The target was a plasmid stabilization protein from the DPANN group.

Target sequence: MYEIFLQPPAEHFIKNLIKEKQKKILDKIEELSENPQKGHELLGRLKGLRSLRIDTYRVIYKIKSAKLIVYVLSVGNRGNVYSKNIQNP

Starting antibody Fv, numbered sequentially along each chain: VH: QVQLVQSGSEVKKPGASVKVSCKASGYTFTKYYISWVRQAPGQGLEWMGWINTQNGNTKYGNNLQGRVTVTTDTSTATAYMEVRSLTSDDTAVYYCARTNNKRFSKGIDVWGQGTLVTVSS VL: DVVMTQSPLSLPVTLGQPASISCRSSQSLTYRNLFDDLNWFQQRPGQSPRRLIYKADDRASGVPDRFSGSGSGTTFTLKISRVEAEDVGIYYCMQVLQLPFTFGQGTKVEIK

A model of the two together, with the target as the first chain:
């Protein structure tokens, strides 16, 4: 089981959604605790990160397998989430 | 169907020990913690402690940490709770409880049927 | 330890009428302004508790929609929109922000 940490950009995006959308996104993010490889691997400048699809939203995250941790780095709309400046810890 | 089935009621004398079993079925045992919660007759609920079934790590409530031991046997999907040095104040129904420690769904989501432990001289 | 305080401790209700139970915590249960780490349970006479609400306002699976949770921070409410005979029992709030997990004292709901 992986522990999930929301980074500030992801937390901020989720806070600004209506409750129904928040619940849906958080429920899907929590599935990563059992299956962290559920999202697609990213390439190019986002290499080493993954993207989980939730309706029109995308969750950008990183797996730290040695620590059993998933860092959720960003959440956004599919049209612009990949163009954001994502801090890769 | 998710179930927690506990061992039967016990009558003990003061100073004795009791060990209650809790057999889990219908889910992957190592994905959830098991908490133990007790309820004295006519009283509220008291969280006694829990065990991480994946790694065996335990945490206990403040008033019981010295007398309570919680263990698991993952091969049989069974949790155990032992209370030592019983007094009449330990007369209660003891529940095992499946506990989700995931960030976005924390809490107790399934309860065992309870085990009455009566301590009388 | 986080102290959980319920009121009232005894709540006589009339069938078909609404009921409201309060729970207060000694410190904020809010996690990062996203949700609150609070569960509500129902314990019918002679039965084990069952979960009604988690995250303060999310109804657990199979729980009738006449049950709703609300509140944030340190003050929380469980409401039953129309009380039915099967709603008799004791209701508990529980914080899951930090160990040890702690319960309110319980609120006994009974038909008057």
């Amino acid at each position: 089981m992986y522990e999930i940490f929301l980074q500030p950009p992801a937390e901020h995006f989720i806070k600004n959604l209506i409750k129904e959308k928040q619940k849906k996104i958080l429920d899907k993010i929590e599935e990563l605790s059992e299956n962290p490889q559920k999202g697609h691997e990213l390439l190019g400048r986002l290499k080493g990160l993954r993207s989980l699809r939730i309706d029109t939203y995308r969750v950008i995250y990183k797996i730290k397998s040695a620590k059993l941790i998933v860092y959720v780095l960003s959440v956004g709309n599919r049209g612009n989430v990949y163009s954001k400046n994502i801090q890769n810890p | 169907q998710v179930q927690l089935v506990q061992s039967g009621s016990e009558v003990k004398k003061p100073g004795a020990s009791v060990k209650v079993s809790c057999k889990a079925s219908g889910y992957t045992f190592t994905k959830y913690y098991i908490s133990w919660v007790r309820q004295a007759p006519g009283q509220g609920l008291e969280w006694m402690g829990w065990i991480n079934t994946q790694n065996g790590n335990t945490k206990y409530g403040n008033n019981l940490q010295g007398r309570v031991t919680v263990t698991t046997d993952t091969s049989t999907a069974t949790a155990y709770m032992e209370v030592r040095s019983l007094t009449s104040d330990d007369t209660a129904v003891y529940y095992c409880a499946r506990t989700n420690n995931k960030r976005f769904s924390k809490g107790i989501d399934v309860w065992g049927q309870g085990t009455l432990v009566t301590v009388s001289s | 330890d986080v102290v959980m305080t319920q009121s009232p401790l005894s709540l006589p209700v009339t069938l078909g009428q609404p009921a409201s139970i309060s729970c207060r915590s000694s410190q904020s249960l809010t996690y990062r302004n996203l949700f609150d780490d609070l569960n509500w349970f129902q314990q019918r006479p002679g039965q084990s508790p069952r979960r009604l609400i988690y995250k303060a306002d999310d109804r657990a699976s199979g729980v009738p929609d006449r049950f709703s949770g609300s509140g944030s921070g340190t003050t929380f409410t469980l409401k039953i929109s129309r009380v039915e005979a099967e709603d008799v029992g004791i209701y508990y709030c529980m914080q899951v922000l930090q160990l040890p997990f702690t319960f309110g004292q319980g609120t006994k709901v009974e038909i008057k």

All structures and binding effects below were computed rather than measured, and experiments might show something different.

## Mutant 1: heavy-chain F104L

Heavy-chain F104L, in CDR-H3, gave a large predicted loss. F104 had rested against target L6 on a strand and L26, I29 and E30 on a helix, and it made a backbone hydrogen bond to E30. With leucine, the complex could not be modelled with confidence. The smaller side chain probably could not span this mostly hydrophobic patch, and the starting design remained the incumbent.

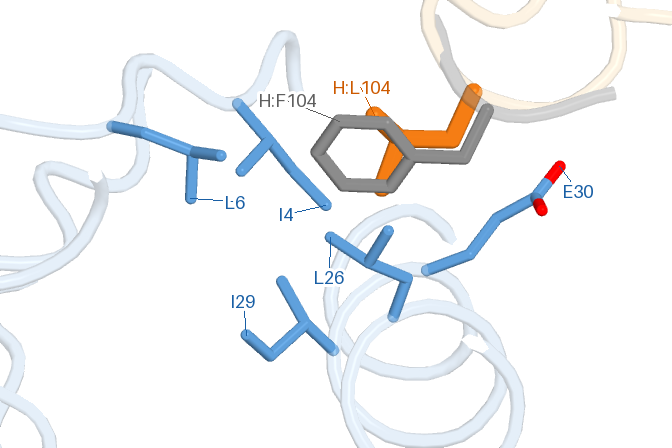
Heavy-chain F104L with target I4, L6, L26, I29 and E30, showing the old side chain in gray, the new one in orange and the target residues in blue. Here and below, any dashes link polar atoms that lie close in one sampled model; only those that persist from model to model count as bonds in the text.

## Mutant 2: heavy-chain F104I

Heavy-chain F104I was also predicted to weaken binding greatly. No reliable binding arrangement emerged, so the fate of the individual contacts was unknown. Isoleucine, like leucine, is hydrophobic but lacks a broad, flat ring, which suggested that size and shape mattered here as well as hydrophobicity. F104 was kept.

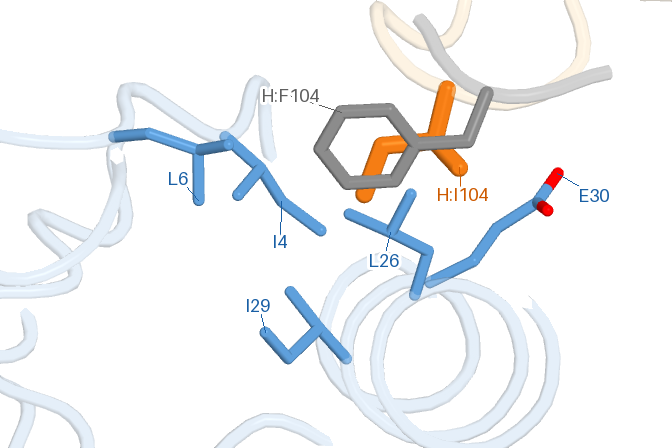
Heavy-chain F104I beside target I4, L6, L26, I29 and E30.

## Mutant 3: light-chain R32K

Light-chain R32K, in CDR-L1, produced a predicted gain. Arginine had formed a hydrogen bond to the backbone of target L6 and a salt bridge with target E11, against which it also packed. Lysine kept only that packing, along with a positive charge near the glutamate. The loss of two polar interactions did not explain the gain, but this mutant became the incumbent.

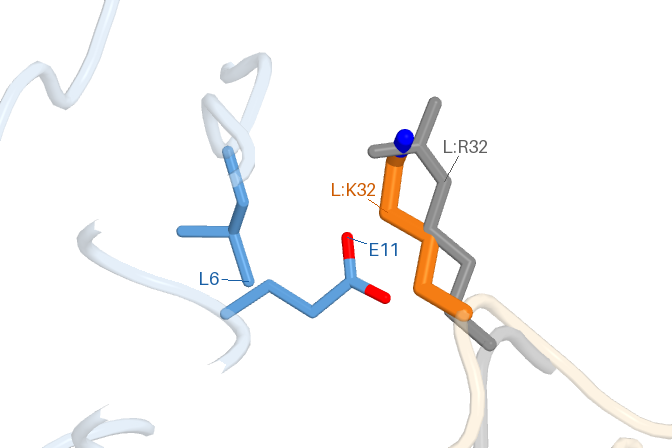
Light-chain R32K with target L6 and E11.

## Mutant 4: light-chain F35Y

With light-chain F35Y, in CDR-L1, the modelled interaction got weaker. Phenylalanine had leaned on target L26, whereas tyrosine made no persistent contact with the target. The added hydroxyl may have been poorly suited to this nonpolar surface. The replacement was discarded.

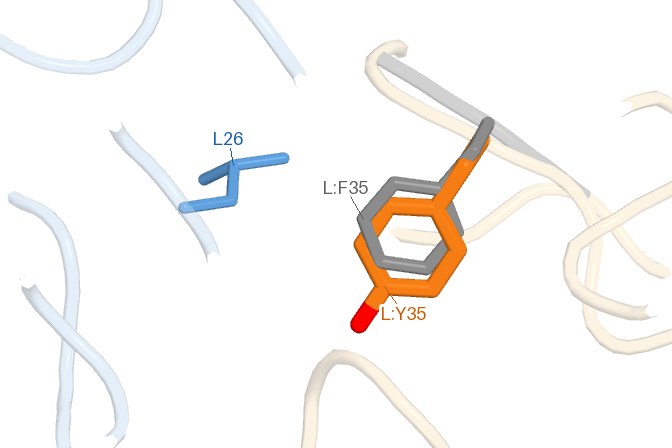
Light-chain F35Y next to target L26.

## Mutant 5: heavy-chain F104I

Heavy-chain F104I, now made alongside light-chain K32, had a strongly negative predicted effect. The ring that had contacted target L6, L26, I29 and E30 was gone, and the model again could not place the antibody reliably. The earlier light-chain gain did not make up for it, and the incumbent stood.

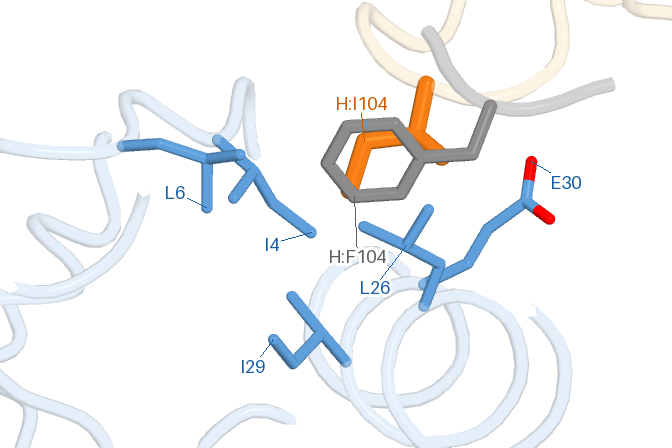
Heavy-chain F104I and the surrounding target residues I4, L6, L26, I29 and E30.

## Mutant 6: heavy-chain S105N

A predicted loss followed heavy-chain S105N, in CDR-H3. The serine had been hydrogen-bonded to target E30, but asparagine only grazed that residue. Although an amide can also donate hydrogen bonds, the longer side chain probably put its donor in the wrong place for the carboxylate. Serine was retained.

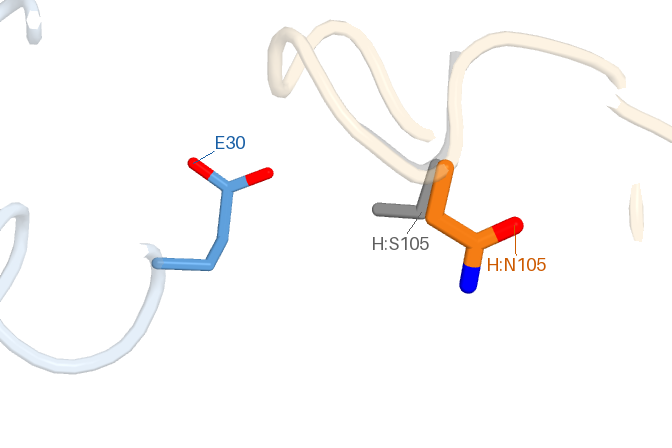
Heavy-chain S105N near target E30.

## Mutant 7: light-chain Y54S

The framework replacement light-chain Y54S was predicted to strengthen binding. Tyrosine had made a hydrogen bond to target K23, and serine had no lasting contact with the target. However, light-chain D58, already salt-bridged to K23, now packed against it too. Removing the bulky ring may have let this charged pair settle together more closely. The mutant became the incumbent, carrying light-chain K32 and S54.

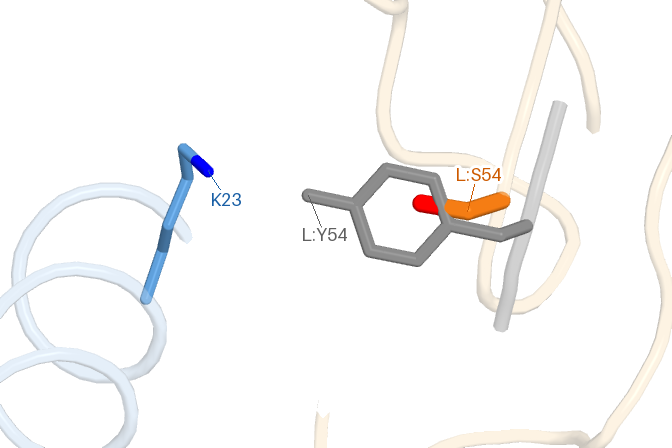
Light-chain Y54S with target K23.

## Mutant 8: light-chain D58L

For light-chain D58L, in CDR-L2, the predicted effect was negative. Leucine preserved the packing against target K23 but could not form the salt bridge, a likely cause of the loss. Contacts also shifted elsewhere. Heavy-chain R103 gained packing with target I4 and E30 and a salt bridge to E30, while heavy-chain K31 and K102 stopped packing against target E34, and heavy-chain F104 lost contact with target I4. The incumbent kept its aspartate.

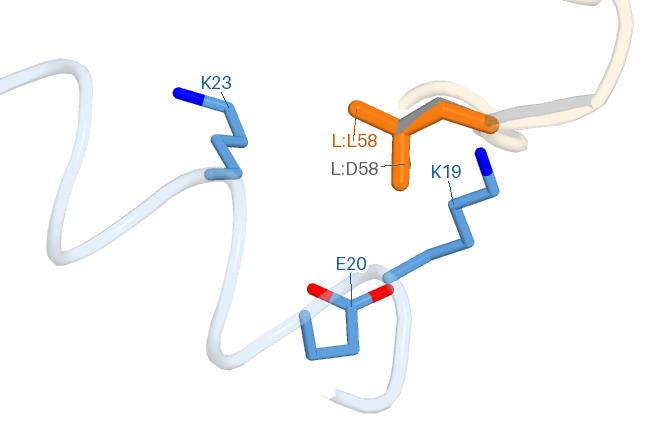
Light-chain D58L with target K19, E20 and K23, the old binder superimposed on the new pose.

## Mutant 9: light-chain F35Y

Light-chain F35Y, repeated on the incumbent carrying light-chain S54, was predicted to weaken binding. This time tyrosine held the contact with target L26, but heavy-chain F104 lost its packing against target I4 and I29. Both tyrosine mutants thus gave up hydrophobic contacts, suggesting that the hydroxyl disturbed the patch shared by the two rings. Light-chain F35 stayed.

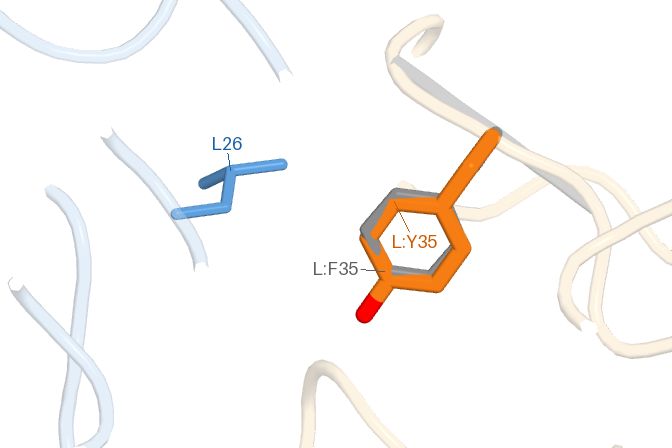
Light-chain F35Y beside target L26.

## Mutant 10: light-chain Y31W

Light-chain Y31W, in CDR-L1, resulted in a predicted loss. Tyrosine had only brushed target L6, and the larger tryptophan packed against it. Light-chain N33 and L34 also gained packing with target K15 and E11, respectively. These added contacts did not account for the outcome, and the replacement was not carried forward.

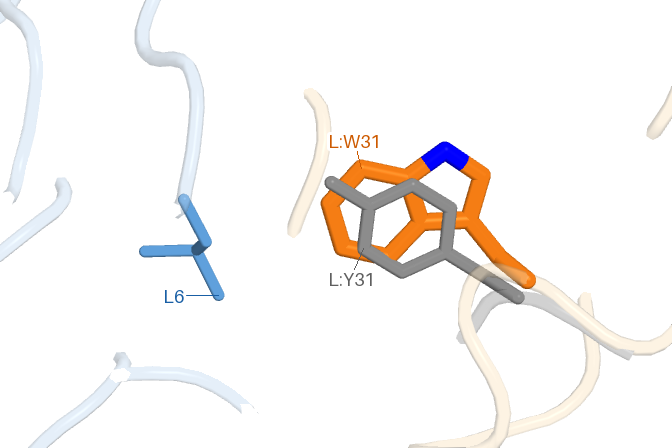
Light-chain Y31W with target L6.

## Mutant 11: light-chain N33S

The modelled interaction got stronger with light-chain N33S, in CDR-L1. In the incumbent, asparagine had made only glancing contact with target E11 and K15. Serine formed hydrogen bonds to E11 through both its backbone and its side chain, and light-chain K32 gained packing against target L6. The shorter side chain probably let the loop approach the helix with its donors well placed for the glutamate. This mutant became the incumbent.

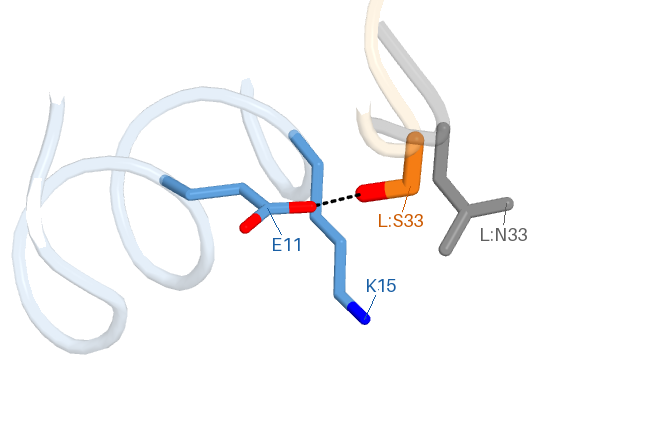
Light-chain N33S with target E11 and K15.

## Mutant 12: light-chain L34Y

Light-chain L34Y, in CDR-L1, caused a large predicted loss. Leucine had nestled against target E11, I14 and K15 along one helix. Tyrosine instead packed against target P8 and E11 and made a backbone hydrogen bond to K15, giving up the hydrophobic I14 contact. Light-chain K32 exchanged its contacts with target L6 and E11 for one with target F5, and heavy-chain K31 lost packing with target E34. The ring was probably too bulky for the site and displaced the loop, and leucine was retained.

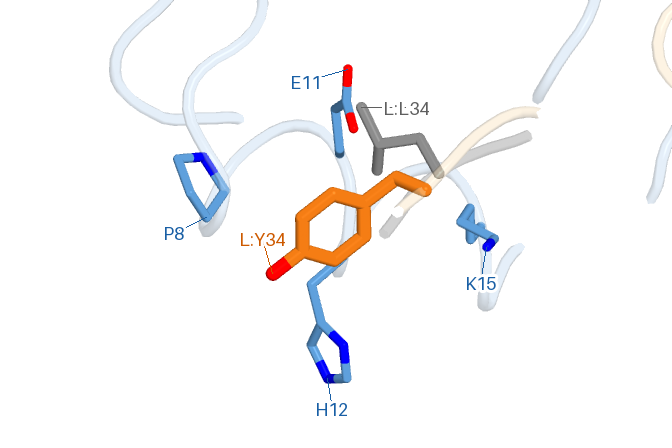
Light-chain L34Y with target P8, E11, H12 and K15, the old binder superimposed on the new pose.

## Mutant 13: heavy-chain K31R

Heavy-chain K31R, in CDR-H1, left predicted binding essentially unchanged. Arginine reproduced both the packing and the salt bridge that lysine had made with target E34, so the two basic residues appeared interchangeable here. The incumbent was not replaced.

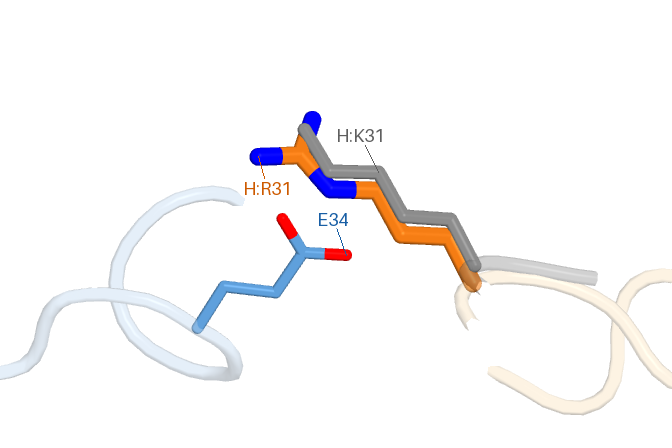
Heavy-chain K31R with target E34.

## Mutant 14: heavy-chain K31H

The predicted effect of heavy-chain K31H was about neutral. Histidine packed against target E34 without a salt bridge, and light-chain S33 picked up a contact with target K15. The missing salt bridge may have mattered little because heavy-chain K102 also paired with E34 in the incumbent. Heavy-chain K31 remained in place.

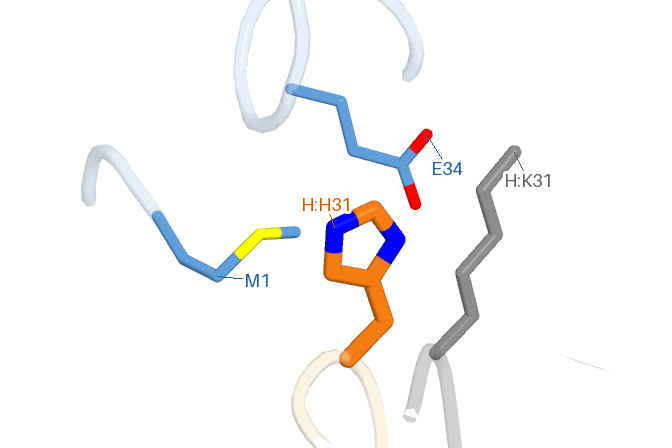
Heavy-chain K31H with target M1 and E34.

## Mutant 15: light-chain K32Q

Light-chain K32Q was predicted to weaken binding sharply. Lysine had packed against target L6 and E11. Glutamine kept the E11 packing and traded the L6 packing for a hydrogen bond to its backbone, like the one made by the original arginine. As the only uncharged residue of the three, glutamine may have lacked a useful attraction to E11, even though lysine formed no direct salt bridge. The incumbent was kept.

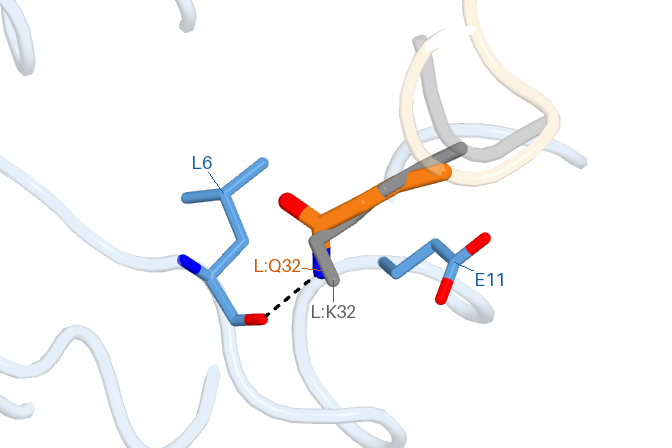
Light-chain K32Q with target L6 and E11.

## Resulting design

The best design combined light-chain R32K, N33S and Y54S with an unchanged heavy chain. It showed a large predicted gain over the start, and its interface was modelled with confidence.

Its sequence was: VH: QVQLVQSGSEVKKPGASVKVSCKASGYTFTKYYISWVRQAPGQGLEWMGWINTQNGNTKYGNNLQGRVTVTTDTSTATAYMEVRSLTSDDTAVYYCARTNNKRFSKGIDVWGQGTLVTVSS VL: DVVMTQSPLSLPVTLGQPASISCRSSQSLTYKSLFDDLNWFQQRPGQSPRRLISKADDRASGVPDRFSGSGSGTTFTLKISRVEAEDVGIYYCMQVLQLPFTFGQGTKVEIK

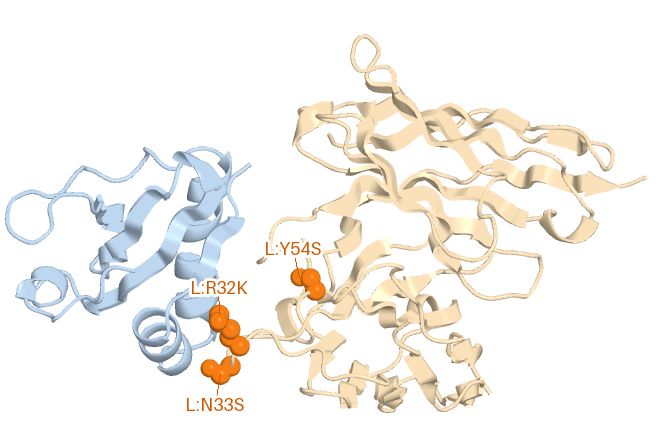
The whole final complex, with the target in pale blue, the binder in pale orange and the side chains that differ from the start as orange spheres.

## What the predictions favored

The predictions favored aromatic cover of the target's hydrophobic patch, with heavy-chain F104 over I4, L6, L26 and I29 and light-chain F35 against L26. Light-chain L34 supplied a compact nonpolar side chain at target I14. Smaller aliphatic residues at heavy-chain 104 and tyrosine at light-chain 34 were strongly disfavored, and tyrosine at light-chain 35 and tryptophan at light-chain 31 were also best avoided.

Around this patch, the target's glutamates were best met by short hydrogen-bond donors: serine rather than asparagine at heavy-chain 105 for E30 and at light-chain 33 for E11. Light-chain 32, also beside E11, favored lysine over arginine and especially disfavored neutral glutamine. Target K23 favored aspartate over leucine at light-chain 58, with a small residue at light-chain 54.

Heavy-chain 31, facing target E34, tolerated lysine, arginine or histidine. Heavy-chain K102 (at target M1, E30 and E34), heavy-chain R103 (at target E30) and light-chain D57 (at target K19) completed the modelled interface, but they were never replaced, so their preferences remained untested.